The target is the PB1 domain of auxin response factor 7 from Arabidopsis thaliana.

Target sequence: RTYTKVQKRGSVGRSIDVNRYRGYDELRHDLARMFGIEGQLEDPQTSDWKLVYVDHENDILLVGDDPWEEFVNCVQSIKILSSAEVQQMSLDGN

Starting nanobody, numbered sequentially along the chain: QVQLVESGGALVQPGGSLRLSCAASGFTVSTNDMRWYRQAPGKEREWVAGIWSRVNIISYEDSVEGRFTISRDDARNTVYLQMNSLKPEDTAVYYCAAKDGYRGRRGKDYWGQGTQVTVSS

The two are predicted to dock like this:
């Protein structure tokens, strides 16, 4: 059984089996509960938290954009990211 | 009719710096996932860095983090890779790649032709 690491800055990482979930709604609810942010992942449109994953090609994607089965087959790790972590991105052009 | 054109590859001494450019036409860099890959002779192509527009994240492969910086100039529709503290192991053809991030994993991949970087004394 393949386990997926889930990381959130400032929290102990968890390992989950994404195959045990029936879909994104159940996954989001369980992750929010595990990391103490209930209500903050369940609607991807309304939160200061972004739920993203790294796939087997090292692409970073939003959780929820693809069919569930494709996600389950390609996910390597999941990250719960705050606005502060996202704001560390540099977009300087020379 | 999407086109990506890399430039800036050169021969450079170890410890030196180089900036690669990837000029895009036929699509917009600020709304797409933009990545750099590299391929050394006899090795598989490997991911180096990416700007993930849908999630507004930049990330790097471990061996280049802290030395390379990916950036974007939206006015010029161009992505850059600033490469500092270059090592012989960085010698490769560097490729710019793009994917329509709004289609998730189903987005089409576009690739440039590559630019050669050689780190040697």
């Amino acid at each position: 059984r393949t386990y997926t690491k889930v990381q959130k800055r400032g929290s102990v990482g968890r390992s989950i089996d994404v195959n045990r979930y029936r879909g994104y709604d159940e996954l989001r609810h369980d992750l929010a509960r595990m990391f103490g942010i209930e209500g903050q992942l369940e609607d991807p449109q309304t939160s200061d938290w972004k739920l993203v994953y790294v796939d087997h090609e090292n692409d970073i994607l939003l959780v929820g954009d693809d069919p569930w089965e494709e996600f389950v087959n390609c996910v390597q790790s999941i990250k719960i990211l705050s606005s502060a972590e996202v704001q560390q991105m540099s977009l300087d052009g020379n | 009719q999407v086109q990506l054109v890399e430039s800036g590859g050169a021969l450079v001494q170890p410890g030196g710096s180089l900036r690669l450019s990837c000029a895009a036409s036929g699509f917009t860099v600020s709304t797409n996932d933009m990545r750099w890959y590299r391929q050394a002779p006899g090795k598989e192509r490997e991911w180096v860095a990416g700007i993930w527009s849908r999630v507004n994240i930049i990330s790097y492969e471990d061996s280049v983090e802290g030395r390379f910086t990916i950036s974007r100039d939206d006015a010029r529709n161009t992505v850059y890779l600033q490469m500092n503290s270059l090592k012989p192991e960085d010698t490769a053809v560097y490729y710019c790649a793009a994917k329509d991030g709004y289609r998730g994993r189903r987005g089409k991949d576009y690739w440039g032709q590559g630019t050669q970087v050689t780190v040697s004394s």

Every structure and binding outcome here is a computed prediction, with no measurement behind it.

## Candidate 1

In the binder's CDR2, V55 rests against target V52 and L62. What does V55L do?

Prediction: Predicted affinity is slightly lower, so the starting design remains the reference, the best so far. The model cannot place this candidate confidently, leaving the cause uncertain.

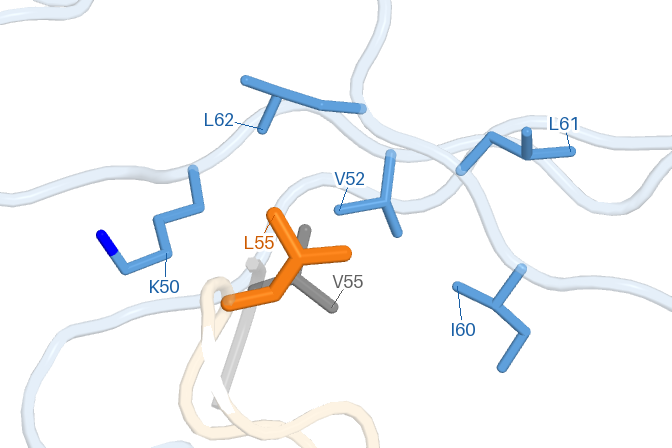
V55L near target V52, I60 and L62, with the old side chain gray, the new one orange and target residues blue. The close-ups each come from a single predicted structure, whose polar contacts are dashed; a bond that most other predictions lack is treated as absent in the text.

## Candidate 2

R35 in CDR1 forms a salt bridge with target D59. How does R35Y fare?

Prediction: The candidate is predicted to bind more weakly and is dropped. No reliable pose emerges, but losing the positive charge opposite target D59 is a plausible cause.

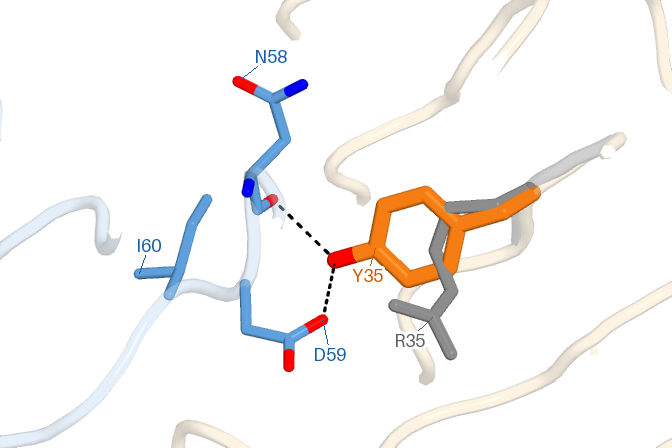
R35Y beside target N58, D59 and I60, with the old binder overlaid on the new pose.

## Candidate 3

W52 in CDR2 lies against target N58, D59 and I60. What follows from W52F?

Prediction: Predicted affinity is higher, and W52F enters the reference. Phenylalanine keeps the contacts with target D59 and I60, while binder V55 now reaches target I60 and L61. The smaller ring may let CDR2 settle closer to this strand, outweighing some lost CDR3 contacts.

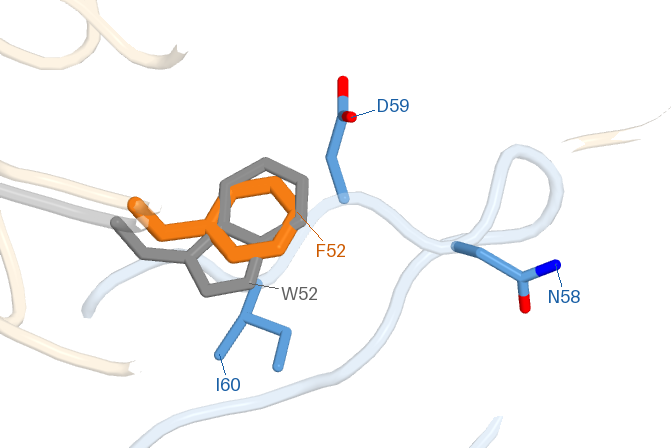
W52F with target N58, D59 and I60.

## Candidate 4

N56 in CDR2 touches V86 on a target helix. What is the effect of N56G?

Prediction: This candidate is predicted to bind far more tightly and becomes the reference. Glycine only grazes the target, but its neighbour I57 gains contact with target V86. Removing the side chain may give the loop room or flexibility to bring these hydrophobic residues together.

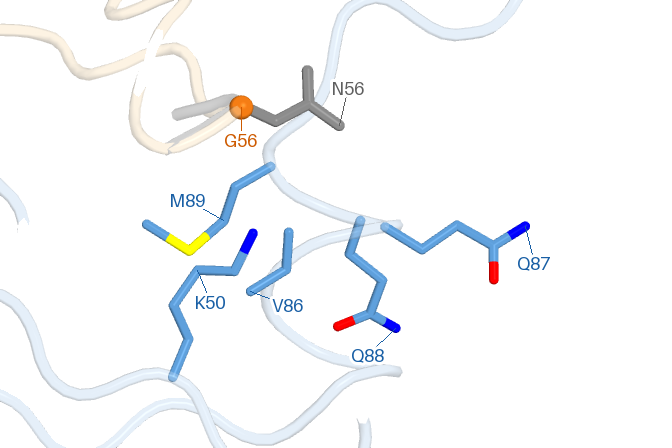
N56G near target K50, V86 and M89.

## Candidate 5

Binder D33 brushes target I60, and binder F52 meets target D59 and I60. Binder I58 touches target L91 and shares a backbone hydrogen bond with target M89. What about D33Y+F52W+I58Y?

Prediction: Predicted affinity is far lower, and the reference stands. The larger side chains may crowd the interface, but the pose is uncertain and no single change can be blamed.

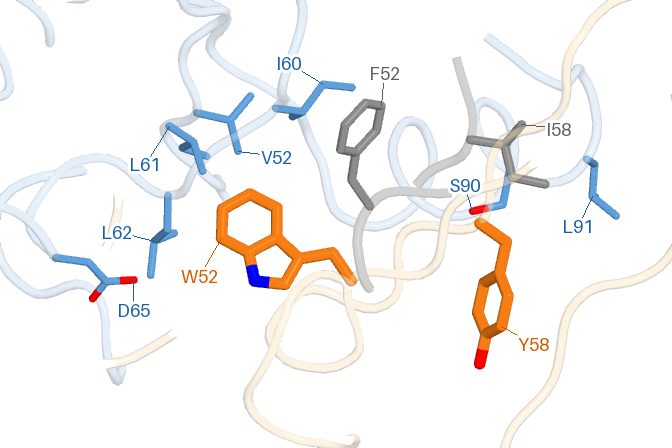
F52W+I58Y with target I60, L62 and L91.

## Candidate 6

Binder G56 skims target V86 and S90, and binder R103 skims target D66. R105 in CDR3 forms salt bridges with target D55 and E70 and also contacts D66 and C74. How does G56N+R103L+R105P compare?

Prediction: Much weaker binding is predicted, so the changes are discarded. Proline lies against target L61, D66 and C74 without the salt bridges, asparagine meets target M89, and leucine remains peripheral. Both the lost charge pairing and the reversal of N56G probably contribute.

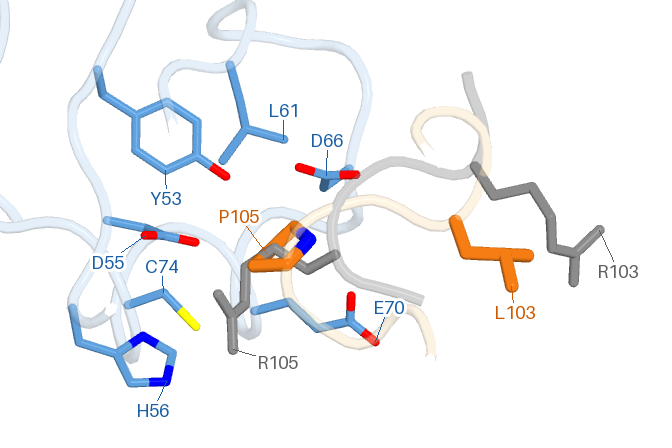
R103L+R105P near target D55, D66, E70 and C74.

## Candidate 7

Binder R54 touches target L62 and pairs with D65. Binder I57 nestles among target I60, V86 and M89, while binder R105 pairs with target D55 and E70. What comes of R54W+I57A+R105K?

Prediction: The reference stays, as predicted affinity is much lower. There is no dependable pose to read. Lost charge at 54, lost hydrophobic bulk at 57 and shorter reach at 105 could each matter.

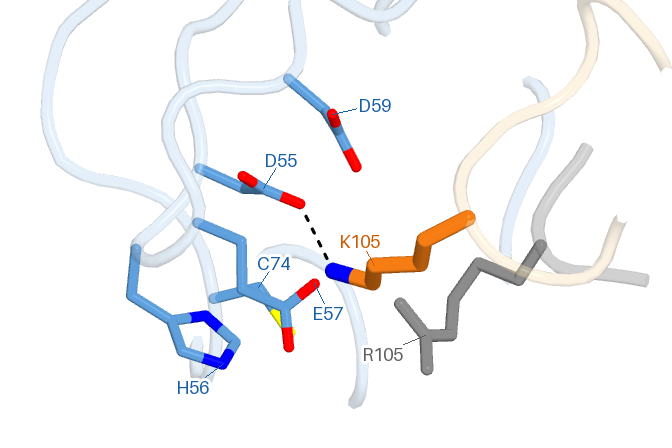
R105K near target D55, E57 and C74, with the old binder overlaid on the new pose.

## Candidate 8

Binder N32 in CDR1 and Y102 in CDR3 make no lasting target contact, and binder G101 only brushes target D65. What does N32Y+G101A+Y102E do?

Prediction: It is predicted to bind more tightly, and all three changes join the reference. None of the new residues holds a steady target contact, so direct interactions do not explain the gain. Binder D109 no longer sits near target D59, which might ease repulsion.

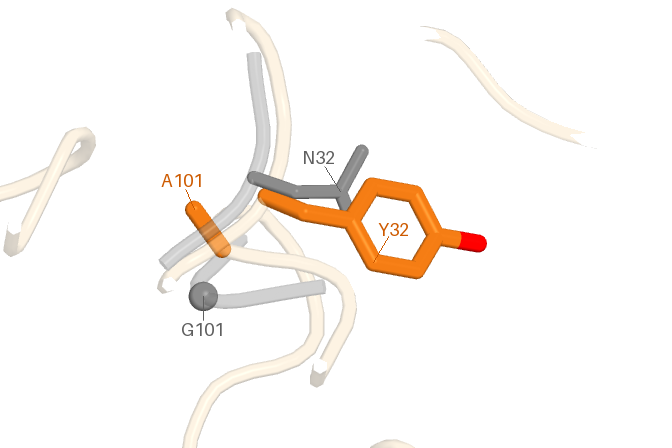
N32Y+G101A, with no target residue close enough to draw.

## Candidate 9

Binder F52 rests on target D59 and I60, binder S53 has no stable partner, and binder R103 grazes target D66. How does F52W+S53T+R103S fare?

Prediction: Predicted affinity is far lower, and nothing is kept. Tryptophan touches the same residues and the other two make no lasting contact, but binder I58 loses its backbone hydrogen bond with target M89. The larger ring may displace CDR2, consistent with candidate 3.

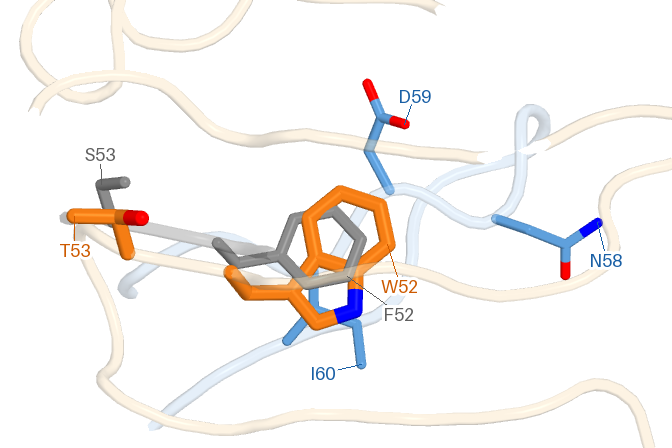
F52W+S53T beside target N58, D59 and I60.

## Candidate 10

G104 in CDR3 makes only faint contact with target L61 and D66. What happens with G104Y?

Prediction: The candidate is predicted to bind more weakly, so glycine stays. The tyrosine lies along target D65, D66 and P67, and new salt bridges appear elsewhere. However, binder R105 loses its salt bridge with target D55 and its backbone hydrogen bond to D66, which may cost more than the additions repay.

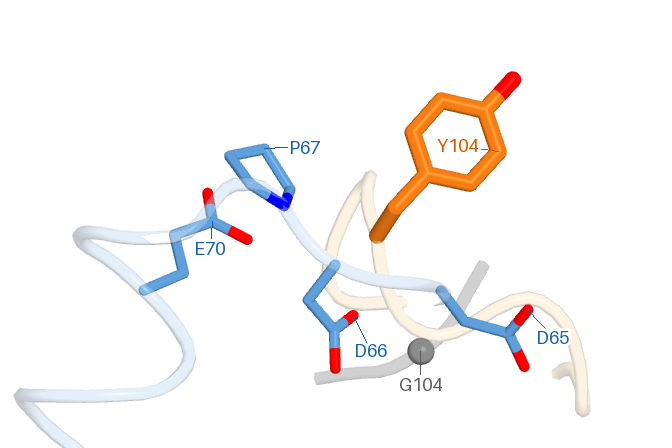
G104Y by target D65, D66 and P67, with the old binder overlaid on the new pose.

## Candidate 11

Binder R35 and R54 pair with target D59 and D65 respectively, while binder R106 skims target D66, P67 and E70. What follows from R35K+R54H+R106N?

Prediction: Predicted affinity is much lower, leaving the reference in place. Lysine preserves the bridge to target D59, while histidine and asparagine form hydrogen bonds with target D65 and E70. Losing the salt bridge at 54 may matter, though it is not tested alone.

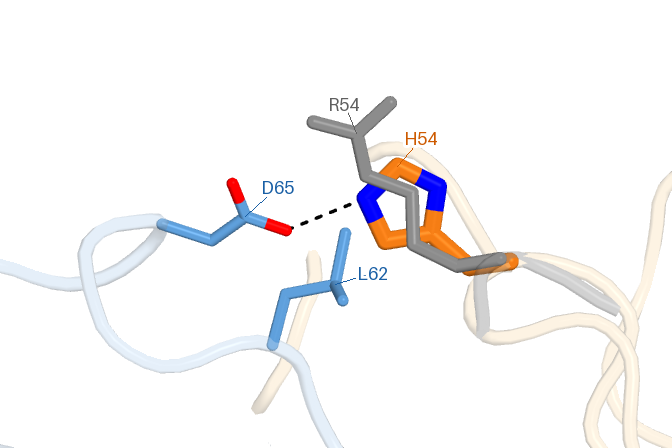
R54H with target L62 and D65.

## Candidate 12

Binder V55 now sits among target V52, I60, L61 and L62, with a backbone hydrogen bond to target K50. How does V55Y compare?

Prediction: It is predicted to bind far more weakly and is set aside. The model settles on no convincing pose; tyrosine may be too large for this hydrophobic patch.

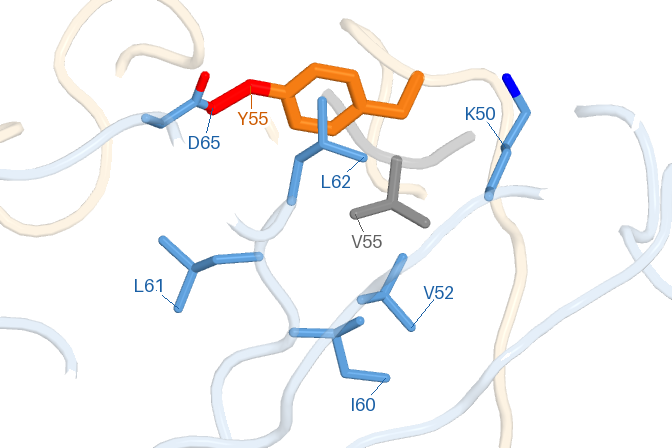
V55Y among target K50, V52, I60 and L62.

## Candidate 13

Binder R54 contacts target L62 and D65, binder I58 contacts target M89 and L91, and binder R106 brushes target D66, P67 and E70. What does R54N+I58F+R106Y do?

Prediction: The reference holds, since predicted affinity is far lower. Asparagine offers target D65 only a hydrogen bond. Phenylalanine keeps the backbone bond but trades target L91 for S90, D92 and G93, and tyrosine meets target P67 and E70. The lost salt bridge and leucine contacts may share the blame.

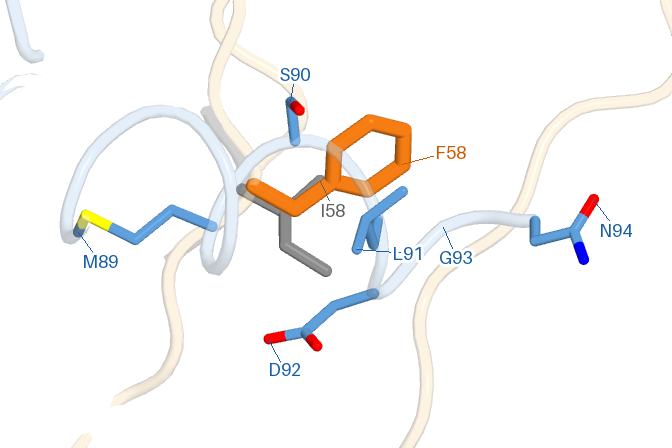
I58F along target M89 to N94.

## Candidate 14

Binder V55 occupies the patch formed by target V52, I60, L61 and L62. What is the effect of V55S?

Prediction: Far weaker binding is predicted, and valine stays. Serine hardly reaches the patch, and binder I58 loses its backbone bond with target M89. A small polar side chain probably leaves the site underfilled and loosens CDR2.

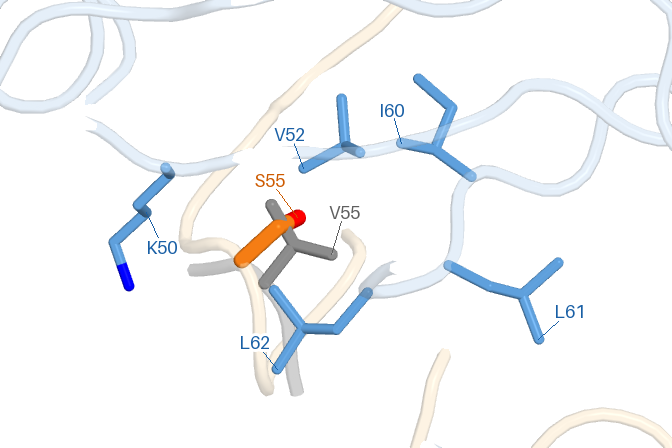
V55S among target K50, V52, I60 and L62.

## What the predictions favor

The best design carries N32Y+W52F+N56G+G101A+Y102E. It has a confidently modelled interface and is predicted to bind far more tightly than the start.

Final sequence: QVQLVESGGALVQPGGSLRLSCAASGFTVSTYDMRWYRQAPGKEREWVAGIFSRVGIISYEDSVEGRFTISRDDARNTVYLQMNSLKPEDTAVYYCAAKDAERGRRGKDYWGQGTQVTVSS

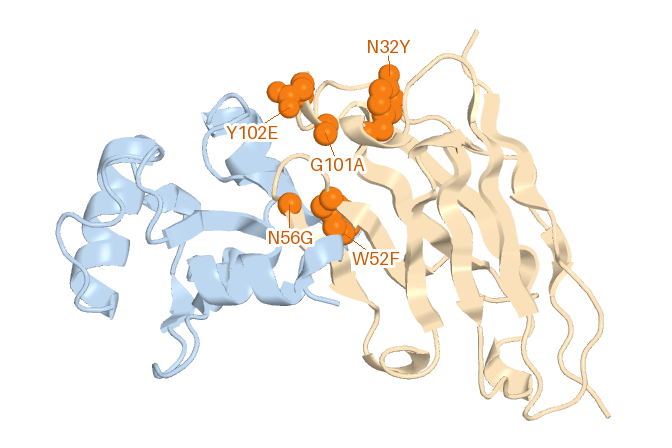
The final complex, with the target pale blue, the binder pale orange and side chains that differ from the start as orange spheres.

The predictions favor a compact hydrophobic CDR2 against the target's strands and nearby helix. In the binder, that means phenylalanine over tryptophan at 52, glycine over asparagine at 56, and valine at 55, where leucine costs a little and tyrosine or serine a great deal. Binder I57 and I58 extend this surface to target V86, M89 and L91.

Around that core, they favor positive side chains facing acidic ones: binder R35 and K99 at target D59, binder R54 at target D65, and binder R105 at target D55. Of these, only R35 is tested alone. They disfavor removing those charges, enlarging the CDR2 core, or adding bulk at binder 104 that disturbs R105.